# Interface notes on a minibinder for a DUF3108 domain protein

## The starting design

The starting design is an 80-residue minibinder against a DUF3108 domain-containing protein from Planctomycetota, whose sequence here may cover just one domain. All structures and binding changes described are computed predictions, not laboratory observations.

Target sequence: MLRSWTLRLLTFASLAVTGSAVSAQGLIFHLPEDGSMVEYEGTLTQGTSVDDETPLTWTCELTIKSVGREDAEFEGRMQPCRWVEIKVLTGNAGAAGLDPGPVGSRIYRVLVPESKINEEWKDKDGIPNDMLPIVKGYRRLGEEGVEPIKTSALRYFPTISLLTNYLEPEKVADNEVPDTILQGAGITAVHWRGKTVMESQKTRSTNEGEYWVSKTVPFGLARWVVTVTTEEKDLAANRSDFKVAVVKKVDMKLRRIRENAESELVVQ

Starting binder sequence: MIKFLSNVSGYVIEFDEDNIEDELEDIKEELEEELEEGFEDFDKEEVIEEAKEIIKEAKEGNKIEALKEMLLLIDKYLFI

Here is the predicted structure of the unmutated complex.
């Protein structure tokens, strides 16, 4: 049974590598078999203080699917790449279908180098690499036409989820049953926690995330919970005078896993 | 070359001081496109005016601070 032993060794190696670099890839911790799809559902809230009792609230749906293979040049070398399509919908769940949220329906289809998903996510100086480097891509915002992505990376892609790269993520637990909408699939996950802060003279943003990484979930993510707090002060004020201006929260849970995914974008 | 990790976008921004103004203009254009599809819950014009003031600050010589402010503007206003 050499094939079974070999597959078990490859599985352990892949799990160990994925587990070691869990925050490096944002929404994508590994690439599944082509044609795989995951769906998430959750909430986004936006308030003006930590204790805001009436925040703006939306239902959010997010899908990730693998929609093709293509060899392409990246960093001077022809290499295997994967078409990844991400769709985001926000709105109120009580209507017939989801109403558009603050940014409506968005679809991104991007060609990513497979080597970059499995590579160490920090460079030699300990600085994070791009979360999702792309060879090329297309997007559709709302009901508008499909257009090419002009940059070599999605500048706003991580804001779709609020989940970011954390410099020093902490492992909370090795083997936890995540809180998901999908039930009965035997999913267990590694529970991570992270925090990042960026500050200017007038503004400070703090991102605090918890996320659950599972080898058995395509792309690797079972749930994430993120709070982003934006604080402001006058230029002349002390740092102790920062006051909360905006608090965003997201809690996204795995809803469904599917196969035989097809792209929803028609490229002209 | 200096790198920043945006707290929300997750992008590592590599910049040359000579290119920051062009980078800021590109970010503002992308922000305008993202805001066209949102609900009227937000004052889109106010956000874009903040972006324009940030670019003006960069042209006046405070380019690194302006880049930070633009990334923080994204953190404040950009939505899922």

The binder's strands lie near target I127 to N129, and binder N7 reaches the target strand carrying T196 to M198. Helix 1 presents glutamates to target R106, R139 and R155. Helix 3 runs across target M198 to S205 and on toward E232, and the binder's C-terminal tail ends near target L44. Each round makes one or more replacements in the running best, initially this design.

## Strand 1, the tail and the helix contacts

In round 1, when F4K+F79W is introduced into the running best, predicted binding is improved. Binder F4, on strand 1, has no lasting contact, whereas K4 forms salt bridges with target D123 and D125, an acidic patch suited to a positive side chain. In the binder's tail, the backbone hydrogen bond of position 79 moves from target R106 to T159. The binder also repositions, and its K3 lets go of target D123 and I127. Neither replacement can be credited alone, and both are carried forward.

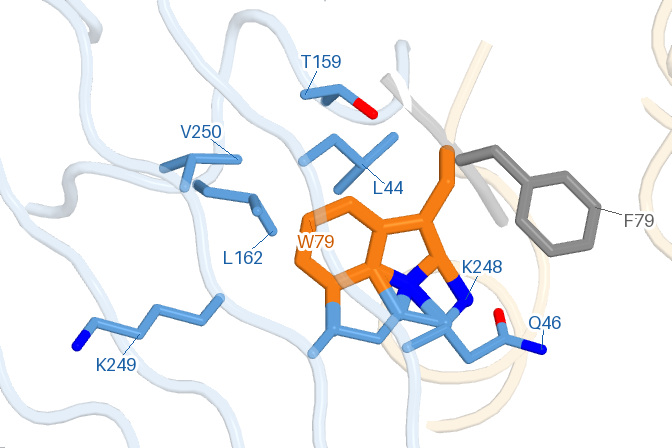
F79W near target L44, Q46, T159 and K248, with the old side chain in gray, the new one in orange and target residues in blue. Each close-up shows one of several predicted models, with close polar atoms joined by dashes; a bond that most other predictions lack is treated as absent in the text.

With D75E+L78K in round 2, the binder's modelled hold on the target is essentially unchanged. On helix 3, binder D75 pairs with target R155, while the longer E75 hydrogen bonds to target S205 and rests against V228. In the tail, K78 keeps the leucine's contact with target P158 and adds others to S161, L162 and K248, but brings its positive charge close to target R155. The gains and costs may cancel, and the pair is not kept.

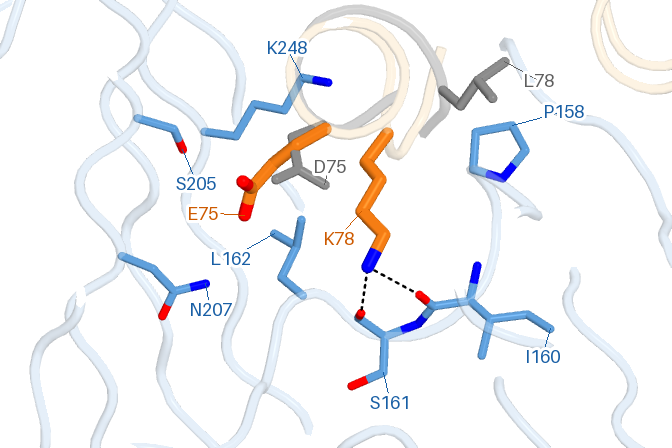
D75E+L78K with target P158, S161, L162, S205 and K248.

The computed binding call for I27E+K76I in round 3 is a large loss. In the running best, I27 on helix 1 sits against target T151 and Y156, while K76 on helix 3 lies along target T230 and V246 and pairs with E232. The variant cannot be placed reliably on the target, so its contacts are unknown. Putting a charge into a nonpolar contact and removing a salt bridge are both plausible causes. Neither replacement is retained.

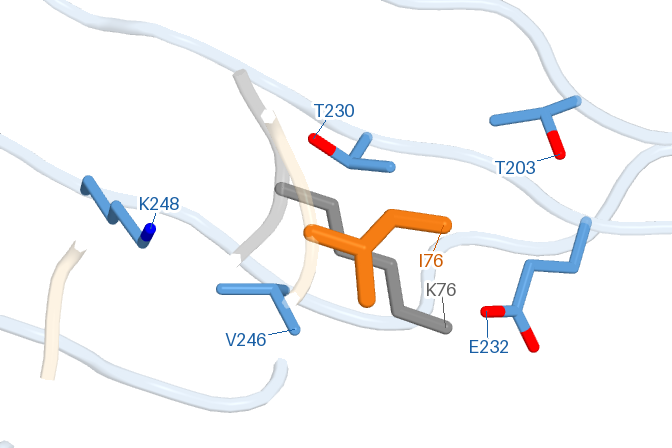
K76I with target T230, E232, V246 and K248.

## The strand hairpin and the loop after helix 1

With V8Y+V12T in place for round 4, the binder is predicted to underperform the running best by a wide margin. Binder V8, in the loop between the strands, touches target V197 and E199, and the bulkier Y8 retains only V197. On strand 2, V12 leans on target I127, whereas the more polar T12 merely grazes target D130. The binder moves, and its I13 leaves target M131. Either replacement could be responsible, and both are dropped.

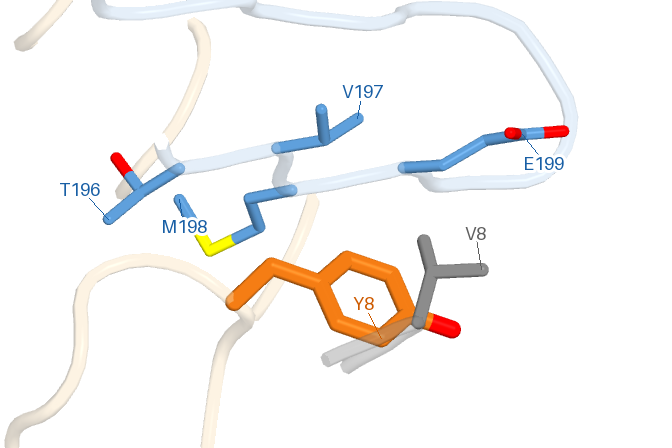
V8Y beside target T196 to E199, with the old binder overlaid on the new pose.

After E40Q in round 5, the binder is expected to hold on to the target about as tightly as the running best does. This loop residue exchanges a salt bridge with target K248 for a hydrogen bond with target Q46. The neutral amide seems to make up for the lost charge pair, or else that pair contributes little. The running best keeps E40.

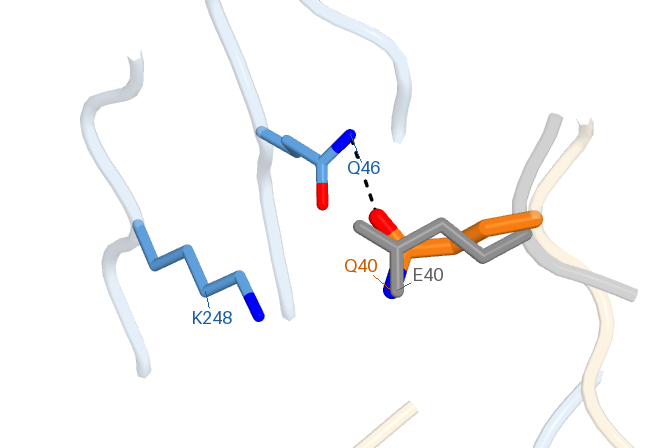
E40Q with target Q46 and K248.

## The faces of helices 3 and 1

Introduced in round 6, L72Q is a neutral change for predicted binding. Binder L72, on helix 3, covers target M198, S200, T203 and S205. Q72 stays against target M198 and T203, hydrogen bonds to their backbones, and also bonds to S200. This surface offers hydroxyls and backbone groups as well as nonpolar atoms, which may explain why both leucine and glutamine fit. L72 stays.

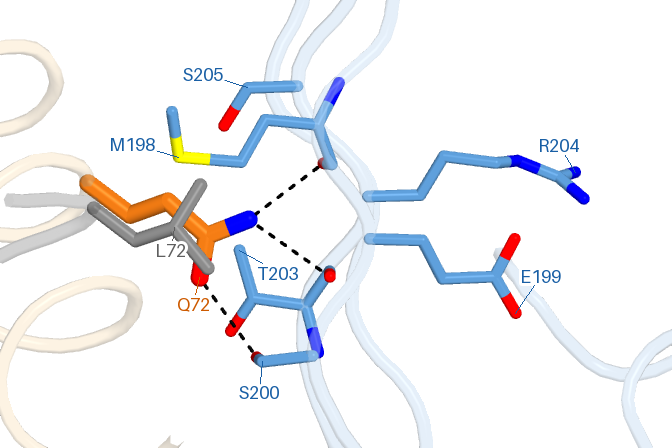
L72Q with target M198, S200, T203 and S205.

When E33W enters the running best in round 7, modelled binding is improved. On helix 1, binder E33 forms a salt bridge with target R139 but also sits near the negative target E147. W33 lies against both residues and hydrogen bonds to E147. Relief of the repulsion, together with the broad indole surface, probably outweighs the lost salt bridge. The binder also resettles, bringing its V8 onto target T196 and M198 and its K4 onto target I127. E33W is carried forward alongside F4K+F79W.

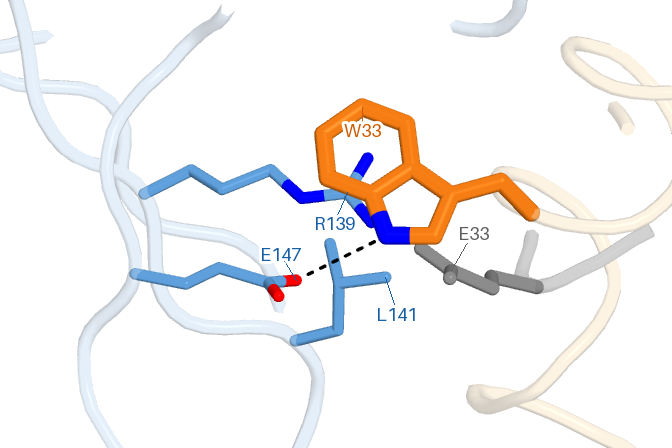
E33W with target R139, L141 and E147.

## Around the target's P128 loop and Q201 turn

With V12D in round 8, the binder's predicted hold loosens sharply. Binder V12 now rests on target P128 and D130, while D12 meets target I127 instead. A carboxylate is probably unwelcome beside target D130, and it is costly to shield from water against a proline. As the binder shifts, its V8 also comes away from target T196 and M198. The running best keeps V12.

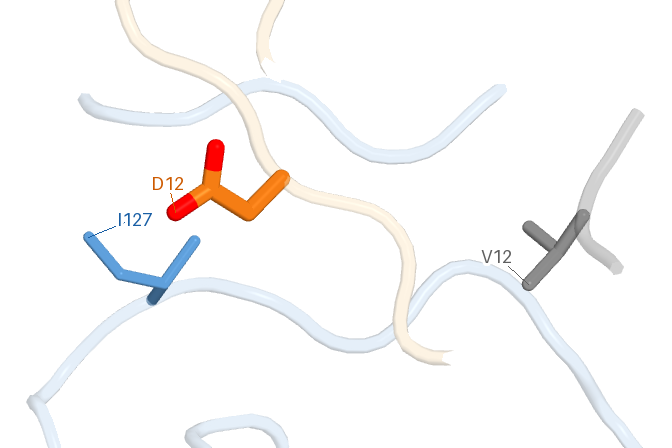
V12D beside target I127, with the old binder overlaid on the new pose.

In round 9, the modelled binding call for E65M is a large loss. Binder E65, on helix 3, lies against target Q201 and hydrogen bonds to its backbone. Methionine is a poor hydrogen-bond partner, and M65 finds no persistent contact. The binder changes position, again parting its V8 from target T196 and M198, which suggests that the polar link to this turn helps seat it. The replacement is discarded.

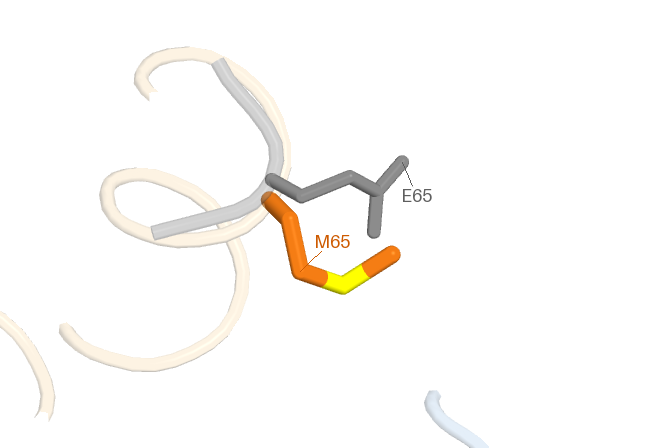
E65M, with the old binder overlaid on the new pose and no target residue near enough to draw.

## The hairpin and the helix contacts near target R139 and E232

With V8M+K76R in place for round 10, the binder appears in the prediction to fall far short of the running best. M8 retains the valine's contacts with target T196 to M198, S205 and N207, and adds T206. R76 preserves the salt bridge to target E232 and the contact with T230, trading V246 for A245. Elsewhere, binder K4 leaves target I127 and binder E57 loses its pairing with target K202, though other contacts form. These changes do not readily explain so large a drop. The pair is not kept.

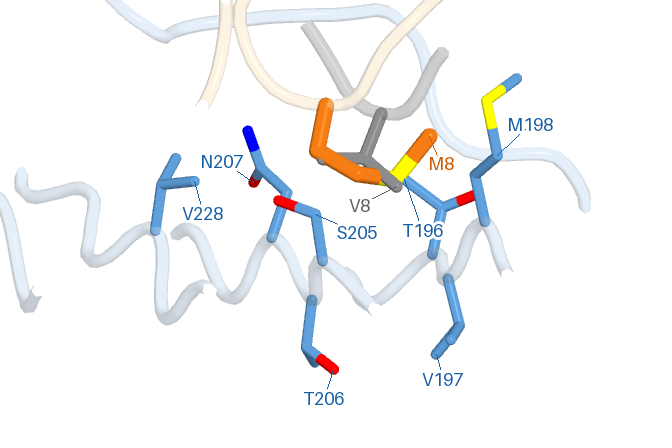
V8M with target T196 to M198 and S205 to N207.

After L31D+E34Y in round 11, the binder is predicted to hold on more loosely than the running best does. Both positions are on helix 1. L31 has no regular partner, and D31 gains hydrogen bonding to target Y156. Y34 also settles against target Y156, but gives up the salt bridges that E34 makes with target R106 and R139, and the binder moves. Removing an acid from this basic patch is a likely cost, although its effect cannot be separated from that of L31D. Both are dropped.

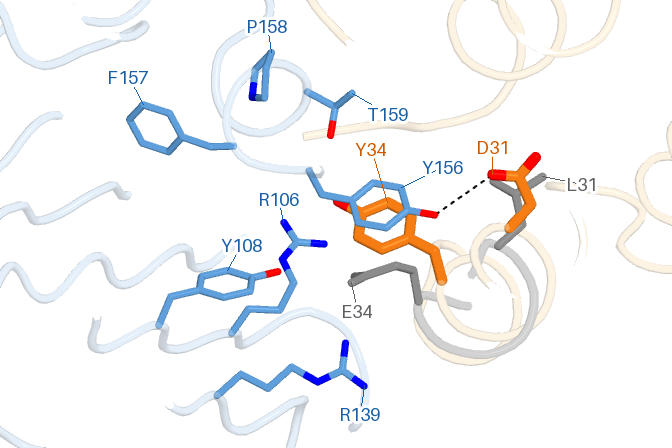
L31D+E34Y with target R106, Y108, R139 and Y156.

Introduced in round 12, V12M+L71V is a major setback for computed binding. Where binder V12 fits against target P128 and D130, the longer M12 only brushes P128. On helix 3, V71 still reaches target M198, as L71 does. The binder is displaced, separating its E34 from target R139 and its F39 from target P102. Position 12 may need a compact shape as well as nonpolar character, but L71V could share the blame. The running best is unchanged.

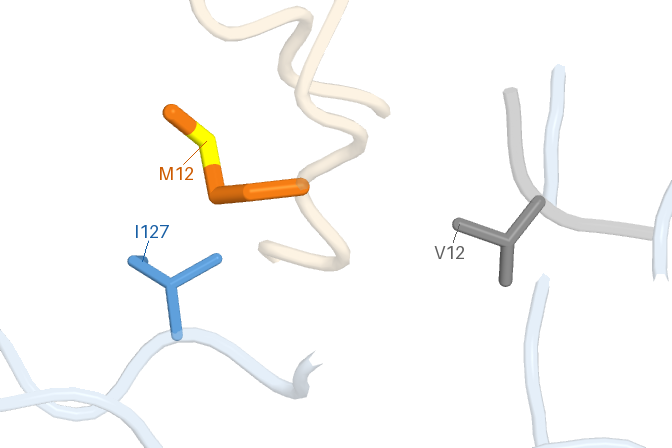
V12M beside target I127, with the old binder superimposed on the new pose.

When K4E+V8G is introduced in round 13, predicted binding is greatly weakened. Binder K4 pairs with target D123, touches I127, and hydrogen bonds to N129 and the P128 backbone. E4 sustains none of this, as might be expected of an acid facing an acidic loop. G8, lacking a side chain, loses the valine's seat on target T196 to M198, S205 and N207, and only skims L167. The binder shifts as a whole. Either loss could matter, and neither replacement is kept.

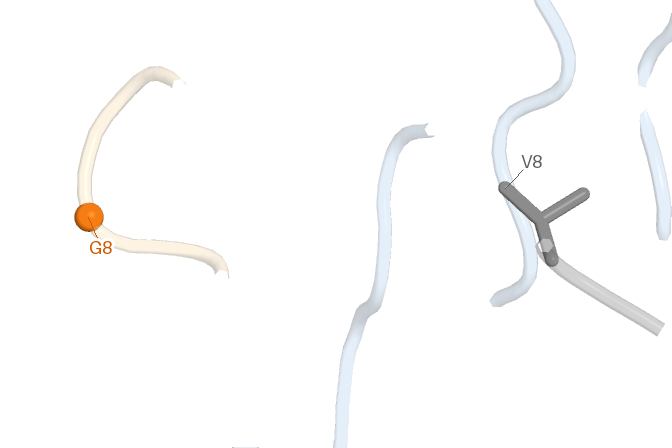
V8G, with the old binder superimposed on the new pose and no target residue within drawing range.

With W33L+K76Y in round 14, the modelled hold on the target loosens. The smaller L33 hardly reaches target R139 and loses the tryptophan's contact and hydrogen bond with target E147. Y76 lies across target T230, A245 and V246 and makes a backbone hydrogen bond to K248, but has no charge to pair with target E232. Each position gives up a polar interaction, so both may contribute. W33 and K76 remain.

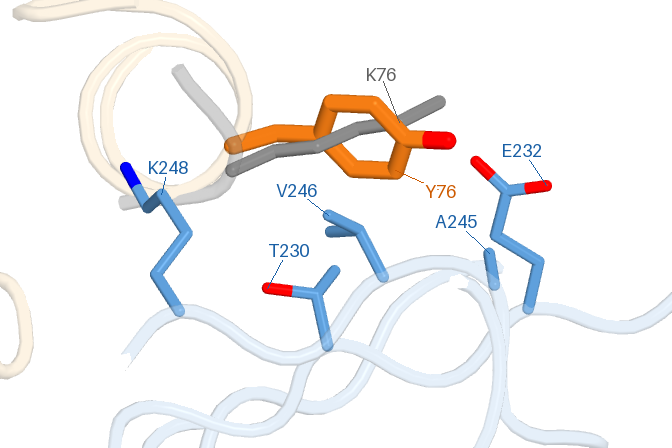
K76Y with target T230, E232, A245, V246 and K248.

## Helix 3 and the N-terminal segment

The predicted binding call for E65Q+K76S in round 15 is a loss. Q65 preserves the glutamate's contact and hydrogen bond with target Q201. The short S76 still meets target T230 but reaches neither V246 nor E232, and binder W79 leaves target L44 and P102. The contacts point more toward position 76, although neither replacement is tested alone. The pair is set aside.

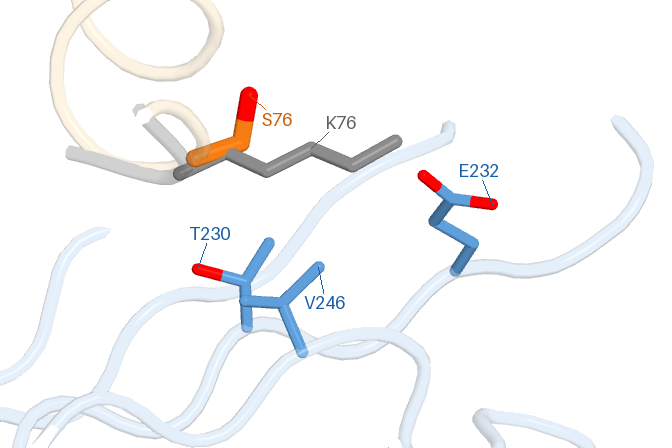
K76S with target T230, E232 and V246.

With V8R+E69T in place for round 16, the binder is expected to trail the running best by a long way. R8 stays on target T196 to M198 but loses the valine's contacts with S205 and N207, including the backbone hydrogen bond. On helix 3, binder E69 hydrogen bonds to target S200, T203 and the K202 backbone, while the shorter T69 bonds only to S200. Arginine may be too large for its site, threonine too short for its own, or both. Neither is carried forward.

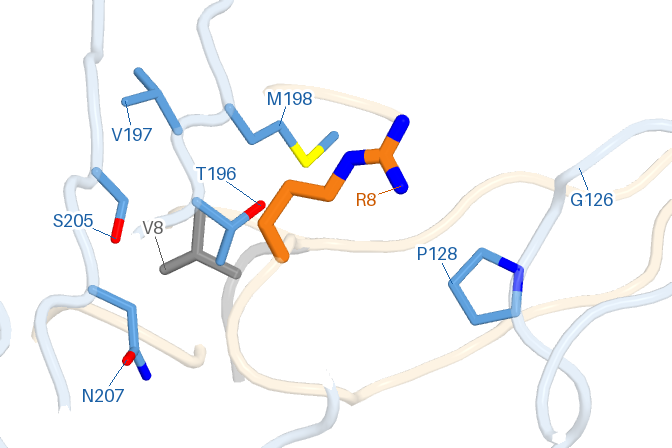
V8R with target T196 to M198, S205 and N207.

After K4S in round 17, the modelled binder holds on about as tightly as the running best does. S4 replaces the lysine's salt bridge to target D123 with a hydrogen bond, and makes a backbone hydrogen bond to target D125 in place of the contacts with I127 to N129. A positive charge therefore seems dispensable here if the side chain can still bond to the acidic loop. The running best keeps K4.

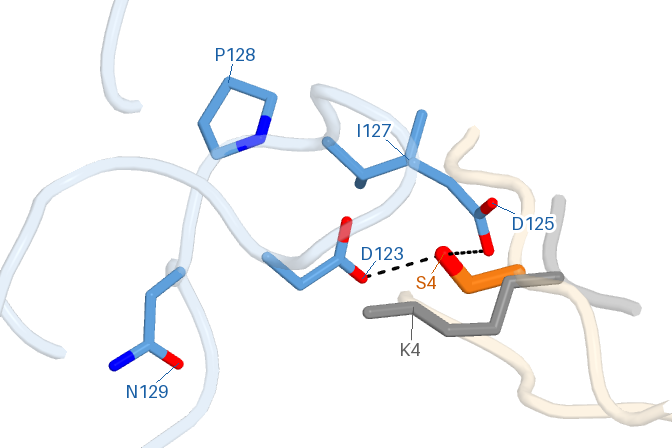
K4S with target D123, D125 and I127 to N129.

## The whole interface

The best design overall is F4K+E33W+F79W, which is predicted to bind far better than the start and has a confidently modelled interface.

Final binder sequence: MIKKLSNVSGYVIEFDEDNIEDELEDIKEELEWELEEGFEDFDKEEVIEEAKEIIKEAKEGNKIEALKEMLLLIDKYLWI

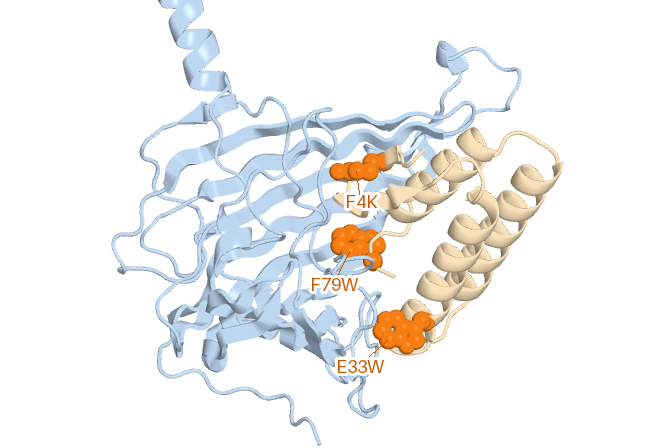
The whole final complex, with the target in pale blue, the binder in pale orange and the side chains that differ from the start as orange spheres.

On the binder's hairpin, the predictions favor a hydrogen-bond donor, lysine or serine, at position 4 facing target D123. They favor compact valines at position 8, against target T196 to M198 and N207, and at position 12, against target P128. On helix 1, they favor tryptophan at 33 across target R139 and E147, the only gain traced to a single replacement, and glutamate at 34 for target R106 and R139.

On helix 3, the favored design has glutamates at 65 and 69 bonding to the target's S200 to T203 turn, and lysine at 76 reaching target E232. Position 72 accepts leucine or glutamine. In the tail, W79 lies among target L44, P102, L162, K248 and K249, though its benefit is not separated from that of F4K.

The clearest things to avoid, by these predictions, are aspartate at binder position 12 and methionine at 65. Replacing binder V8 or K76, putting an acid at 4 or 27, and giving up E34 or E69 also accompany weaker predicted binding, but that evidence comes only from paired replacements.